The target is transaldolase from Staphylococcus.

Target sequence: MRLNVTAVYTIEQVKEITEAVTEGVPTYVSVFAGRIADTGVDPLPLMKEAVKVTHSKDGVKLLWASCRELFNVIQADEIGADIITCPADVVKKVNTNLGRDINELSVDTVKGFAKDIQSSGLSIL

Starting binder: QLFGEGISLEARLTAELLSEREAERVERPAGLEPPFLVLERRSDGIRVYSTDAQAARRMARFMRRRLLRRLAQ

Here is the predicted structure of the unmutated complex.
Amino acid sequence: MRLNVTAVYTIEQVKEITEAVTEGVPTYVSVFAGRIADTGVDPLPLMKEAVKVTHSKDGVKLLWASCRELFNVIQADEIGADIITCPADVVKKVNTNLGRDINELSVDTVKGFAKDIQSSGLSIL
Amino acid sequence: QLFGEGISLEARLTAELLSEREAERVERPAGLEPPFLVLERRSDGIRVYSTDAQAARRMARFMRRRLLRRLAQ
């Protein structure tokens, strides 16, 4: 049996859930980190503390939910979060951008600007 | 830090294509719709799985290279 407690936003909720779960029962505490970020609050300090709290009880794990940026995968890895879930827009970035050279991105951006200028009918002649 | 201490932890990164039934079981906890990708820390390594096989392979390859660079320092 595995529990997934979702729609968690606060460290107080993480603590209450962790306390309530029977030790040894596999449980994910799913924090909506991206929705926290949408309020203008940095979720990373909360997520770090959530890792500590969940890991204080055997079987309790932290899930990073509502991923907004591909870089959130790196952040989740660095803090020791147990799982991160990536939605469609992030999956697209995995296929198109992951591991790309920033210099190549810069060149591609300039090429796009030049194409937009041409298609707008604007001329410097 | 944690991954650095776990070098003996298998860094076996797998890319998996989920069946529709398996995908449904994964998507419900987070309210996700396909396509989605999951990265999971396990005792035997990191598991990357997705409804998009290319995304799973790309992410697994990237995370493997990242781990190897950290080991070389």

All structures and outcomes here are computational predictions about the binding interface, not measurements.

## Round 1

Is P29R+L37S+E40R bad news for the binder? Yes, predicted binding falls far below that of the parent, the best design so far. In the parent, the binder's L37 pairs backbones with target C86, E40 hydrogen-bonds to target Y28, and P29 only grazes the surface. The variant cannot be placed reliably, so its contacts offer no explanation.

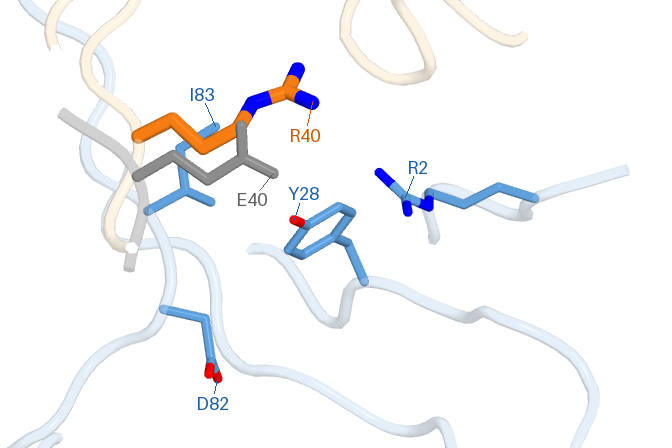
E40R near target R2, Y28, D82 and I83, with the old side chain gray, the new one orange and target residues blue. Dashes in these pictures mark polar contacts in a single prediction; the text counts only contacts that most of the models share.

## Round 2

How does F3Y+E27R+I46Q change affinity? Predicted affinity stays about level. Q46 in strand 4 adds a hydrogen bond to target D77, Y3 brushes target R2 and N4, and position 27 stays out of contact. An extra hydrogen bond need not pay off, and the parent is kept.

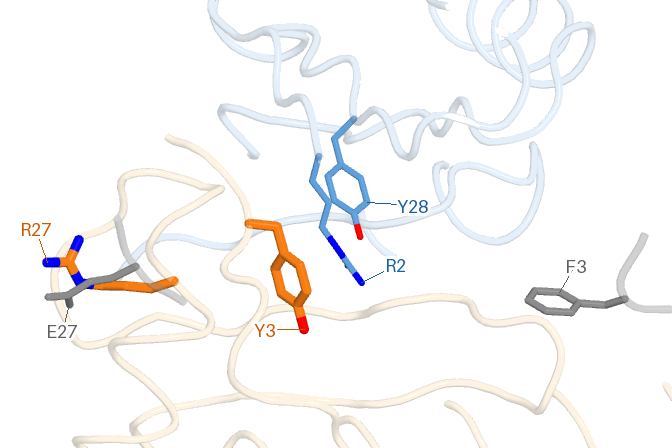
F3Y and E27R near target R2 and Y28, with the old binder overlaid on the new pose.

## Round 3

Does L37M+L39N+M59Y improve the fit to the target? No, modelled binding is much worse. Strand 3 keeps its backbone bonds to target I84 and C86, and M37 reaches target V94, but Y59 in helix 2 loses methionine's contact with that valine. Polar N39 and the stiffer tyrosine may suit this hydrophobic patch poorly.

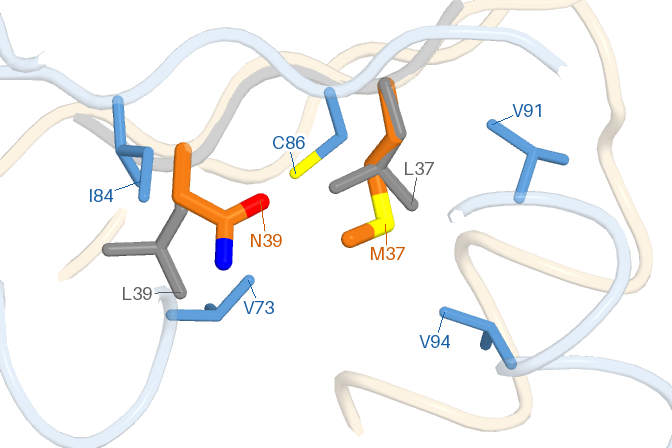
L37M and L39N beside target V73, I84, C86, V91 and V94.

## Round 4

Is binding enhanced by P29L+Q54R+L67R? Yes, it is predicted to improve, and this variant becomes the parent. In helix 2, R67 forms a salt bridge with target D77 where leucine made no steady contact, although R66 loses its own bridge to D77. R54 gives up glutamine's hydrogen bond to target N95, and L29 only skims target N4. The new charge pair may help, as may removing proline from helix 1, but neither is tested alone.

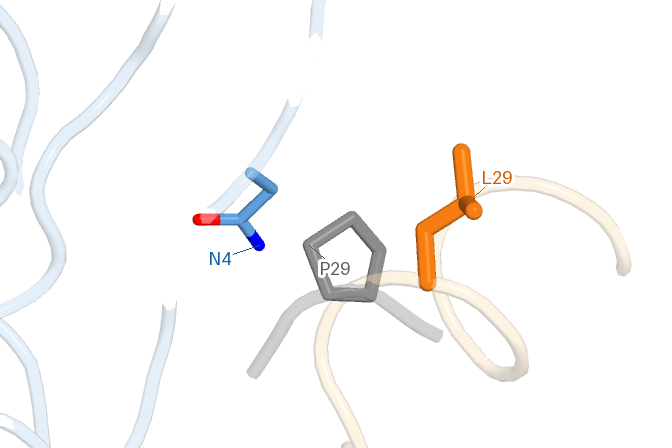
P29L near target N4.

## Round 5

After E5Y+R42G+I46L, does binding go down? Yes, sharply, in the prediction. Positions 5 and 42 have no steady target contact before or after, and position 46 still just grazes target D77. P35 loses its contact with target V91, but the interface explains little. Glycine may loosen strand 3, since it favors strands poorly.

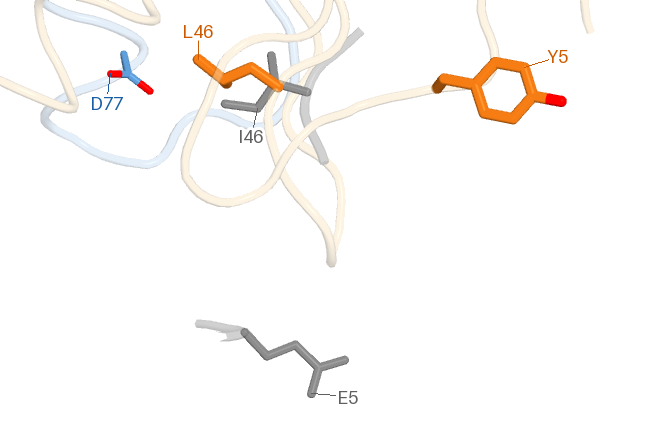
I46L and E5Y, with target D77.

## Round 6

Would P35W+R41T+M63R be worth keeping? No, expected binding declines steeply. The parent's P35 rests against target A88 and V91, R41 forms a salt bridge with target D77, and M63 lies against target I74 and D77. Replacing all three leaves no trustworthy pose, so the blame cannot be divided.

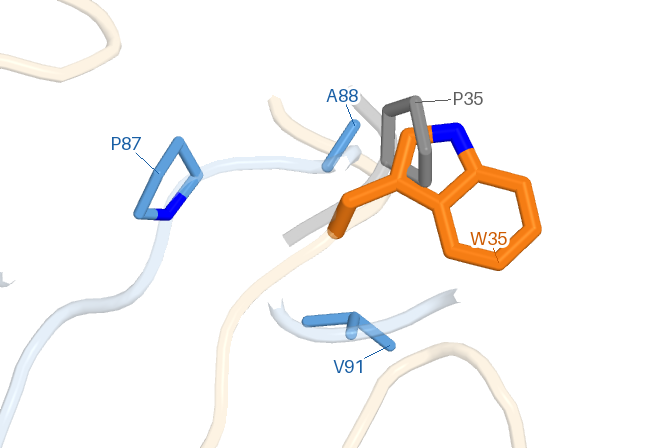
P35W beside target P87, A88 and V91.

## Round 7

Does L29A+E40K+R66M spell trouble for binding? Yes, the predicted loss is large. K40 still touches target I83 but loses the hydrogen bond to target Y28. M66 keeps contact with target I74 but, being uncharged, cannot bridge to target E78. A29 remains peripheral. The binder shifts, plausibly because these polar links help position it.

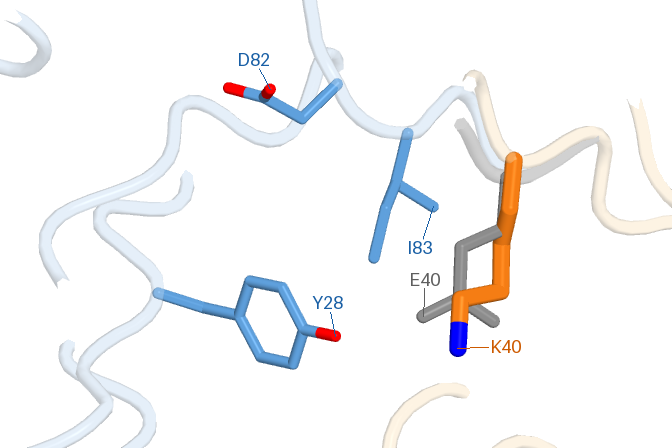
E40K near target Y28, D82 and I83.

## Round 8

What does L39F+E40R+R58Q do to affinity? Computed affinity drops heavily. F39 adds contacts with target V73, D77 and I84, while Q58 hydrogen-bonds to target N95 instead of the V94 backbone. R40 still bonds to target Y28 but brings positive charge near target K61. Repulsion or the ring's bulk could explain why the binder shifts and M59 leaves target V94.

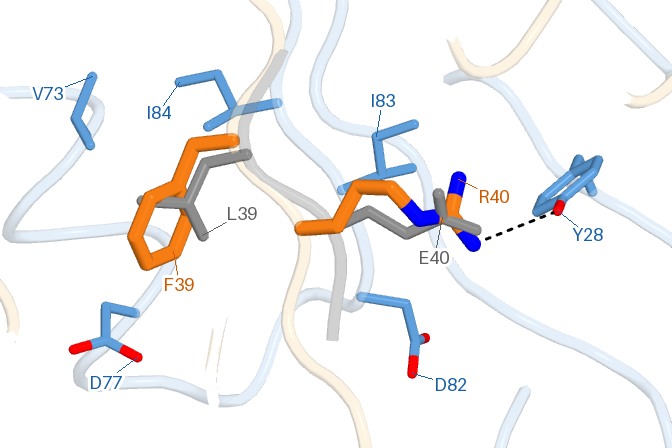
L39F and E40R among target Y28, V73, D77, D82, I83 and I84.

## Round 9

Does I7V+R54E+M63F make the surfaces more complementary? No, predicted binding is far weaker. F63 adds target V73 to its neighbors, but M59 loses target V94 and P35 loses target V91. V7 stays off the interface, and E54, like arginine, hardly reaches target N95. The rigid ring may disturb how helix 2 sits, though the charge reversal could also matter.

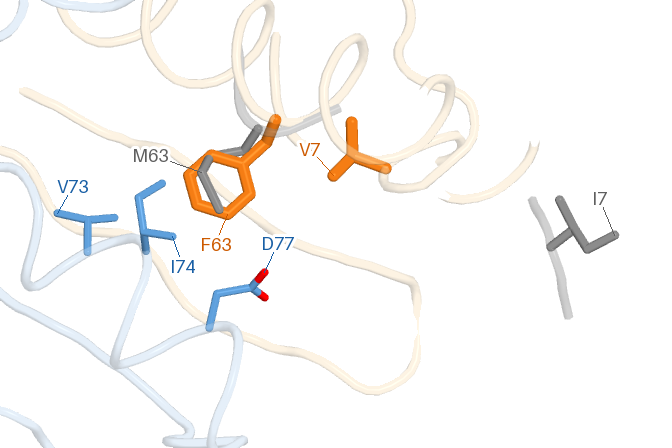
M63F and I7V, with target V73, I74 and D77.

## Round 10

Does L32G+R54I+M63Y strengthen binding? No, modelled binding is greatly diminished. Without a side chain, loop residue G32 gives up leucine's contacts with target T85 and P87. Y63 hydrogen-bonds to the backbone of target V73, but R67 loses its bridge to target D77, and I54 remains marginal. The lost packing is a likely cost, and a ring at 63 again accompanies a decline.

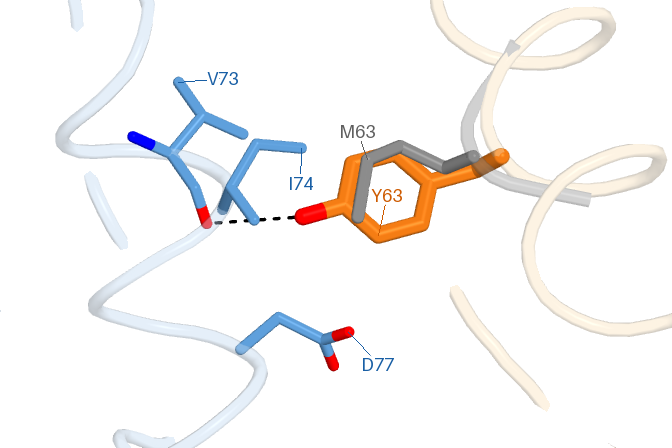
M63Y beside target V73, I74 and D77.

## Round 11

Does binding fall with P35L+L39F+R54Q? Yes, it is predicted to fall a long way. L35 preserves proline's contacts with target A88 and V91, Q54 scarcely meets target N95, and F39 again presses against target V73, D77 and I84. The binder shifts and L32 leaves target T85 and P87. Both F39 variants move, hinting that the ring is too large here.

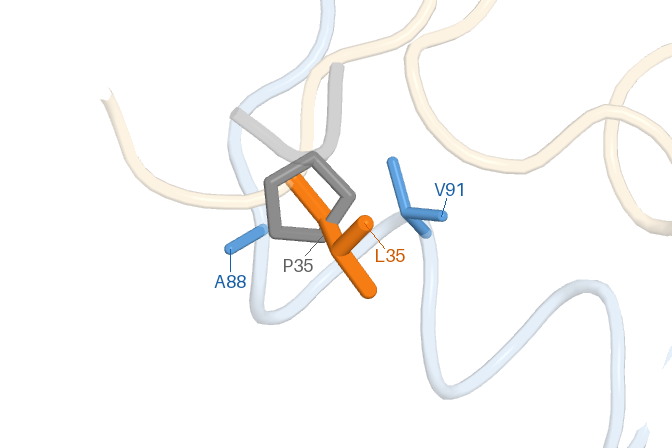
P35L beside target A88 and V91.

## Round 12

If E40Y+R58E+F62I were adopted, would binding benefit? No, computed binding is much poorer. Y40 lacks the hydrogen bond to target Y28, and E58 loses the one to the target's V94 backbone, whose carbonyl needs a donor such as arginine. I62 retains target L98 but not I74 or G99, probably because it covers less surface than phenylalanine.

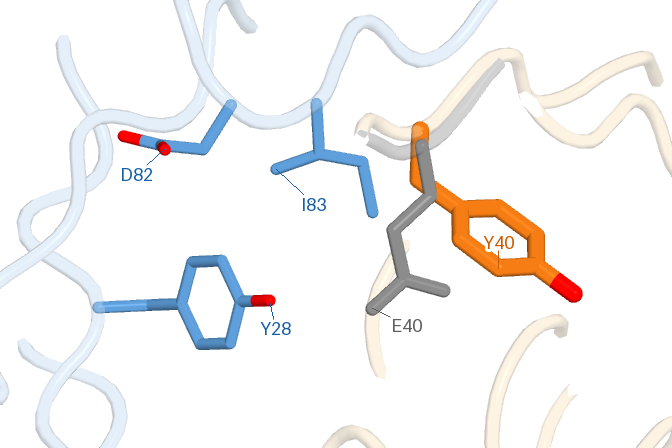
E40Y near target Y28, D82 and I83.

## Round 13

Is F36L+R41F+R58E bad news for binding? Yes, the prediction is far worse. L36 gains a backbone bond to target C86, and F41 touches target A76, I83 and I84. But F41 cannot reproduce arginine's salt bridge and hydrogen bond to target D77, and E58 again loses hold of target V94. The binder shifts, and added nonpolar contact apparently fails to replace these polar links.

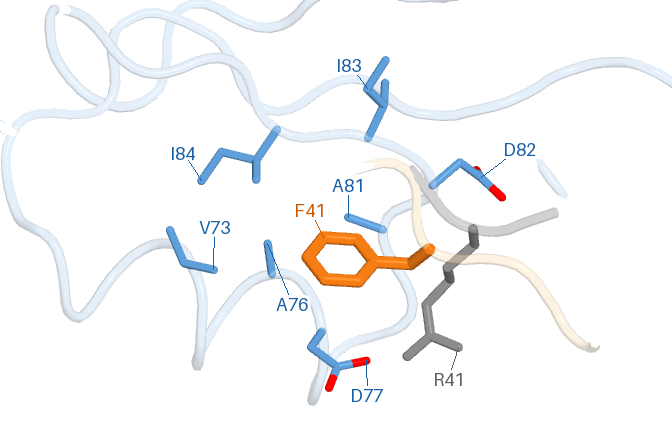
R41F among target V73, A76, D77, A81, D82, I83 and I84.

## Round 14

How does F3Y+E5Y+G6A affect affinity? It raises predicted affinity, and this variant becomes the parent. None of these strand 1 positions touches the target steadily, before or after. Elsewhere, L29 settles against target Y28, L32 against target C86 and R54 against target N95, while R67 loses its salt bridge and M63 leaves target I74. The benefit seems indirect, perhaps because replacing glycine stiffens the strand. E5Y also appeared in round 5, so it is no guarantee of improvement.

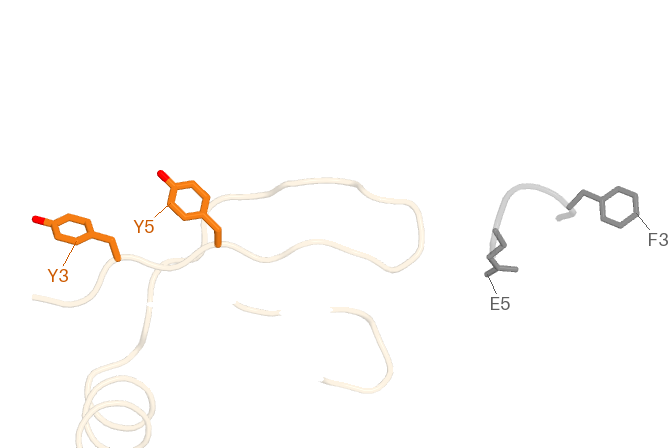
F3Y and E5Y, with the old binder overlaid on the new pose and no target residue close enough to draw.

## Round 15

Does L17A+I46L+R61E improve complementarity? No, expected binding is essentially unchanged, and the parent stays. Positions 17 and 61 remain off the interface, and L46 only brushes target D77, as isoleucine did. New contacts from L39 to target I84 and R70 to target E78 bring no net gain. With I46L tolerated here, R42G becomes the likelier cause of the drop in round 5.

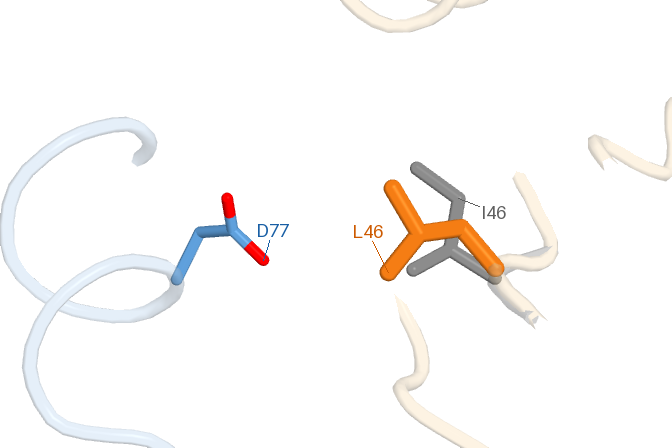
I46L near target D77.

## Round 16

Is binding enhanced in the A30V+F36V+R41N variant? No, it is predicted to be much weaker. V30 meets target T85 and V36 meets target P87, A88 and V91, but L32 loses target T85, C86 and P87, as though displaced. The shorter, neutral N41 hydrogen-bonds to the backbone of target A81 and gives up target D77. Either loss could be responsible.

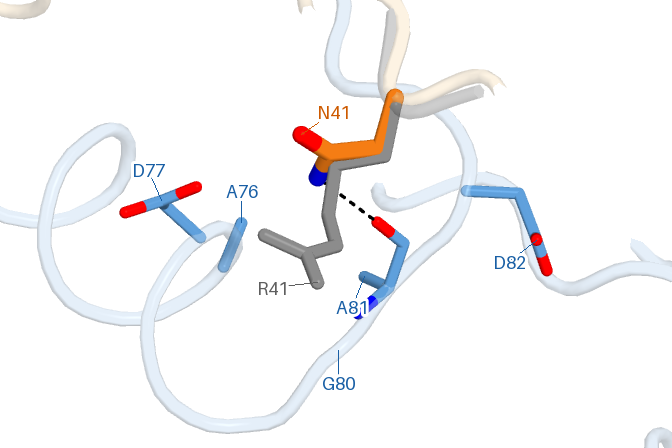
R41N beside target A76, D77, G80, A81 and D82.

## Round 17

After R25W+P35M+L39V, does binding weaken? Yes, modelled binding drops steeply. W25 removes a positive charge near target R2, M35 keeps proline's contacts, and V39 adds contact with target I84. These look harmless, yet the binder shifts, taking L29 off target Y28 and L32 off target T85 and C86. Proline's rigidity may be what holds this loop in shape.

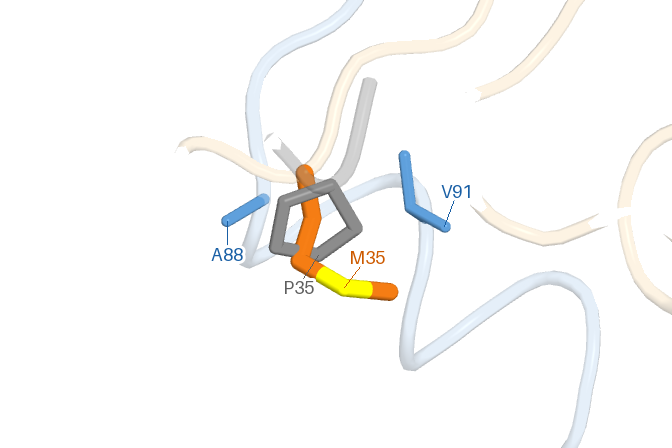
P35M beside target A88 and V91.

## Round 18

Would P35V+L37V+E40R be worth adopting? No, predicted binding declines greatly. V35 and V37 lose their backbone bonds to target A88 and C86, and F36 pairs with C86 instead. R40 leaves target Y28 for target D77, G80 and D82, the partners of R41 in the parent. Strand 3 appears to have slipped by one residue, with L29 and L32 losing contacts too.

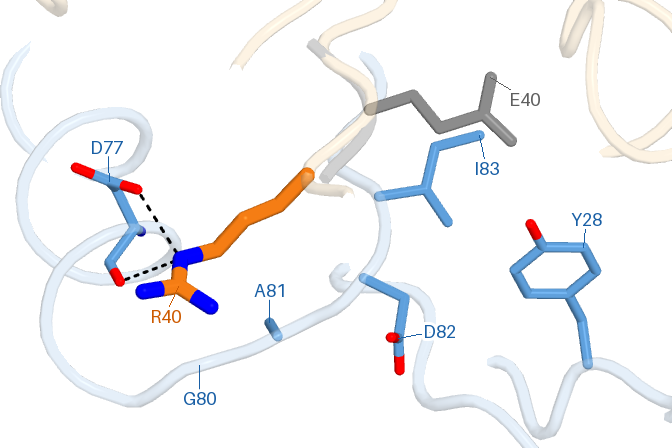
E40R among target Y28, D77, G80, A81, D82 and I83.

## What the target wants

The best design is the round 14 variant, carrying F3Y+E5Y+G6A+P29L+Q54R+L67R. It is predicted to bind far better than the starting binder, with a confidently modelled interface.

Final binder: QLYGYAISLEARLTAELLSEREAERVERLAGLEPPFLVLERRSDGIRVYSTDARAARRMARFMRRRRLRRLAQ

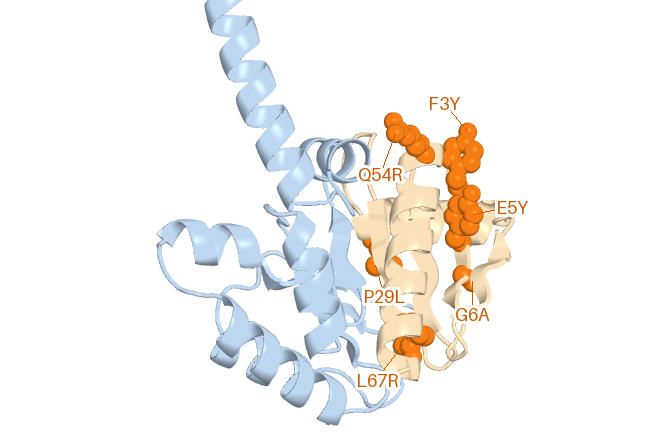
The final complex, with the target pale blue, the binder pale orange and side chains that differ from the start as orange spheres.

Because changes always come in groups, preferences at single positions are inferences. The predictions favor a binder whose P35, L37, L39 and R41 pair backbones with target A88, C86, I84 and D82. They favor rigid proline at 35 and leucines at 37 and 39, with further leucines at 29, against target Y28, L63 and I83, and at 32, across target T85 to P87. Position 40 does best as glutamate, bonded to target Y28, and 41 as arginine, reaching target D77.

On helix 2, the predictions favor flexible methionines at 59 and 63 and a broad phenylalanine at 62, with 59 and 62 covering the target's hydrophobic V73, I74, V94 and L98. Arginines suit 66 and 70, facing the acidic target D77 and E78, and 58, donating hydrogen bonds to the target backbone. D52 and R54 meet target N95.

The predictions argue against rings at 39 or 63, positive charge at 40, glycine at 32 or 42, and replacing P35, R41 or R58. Extra contacts count for little when the binder slips from its pose, while changes away from the interface can help, perhaps by steadying it.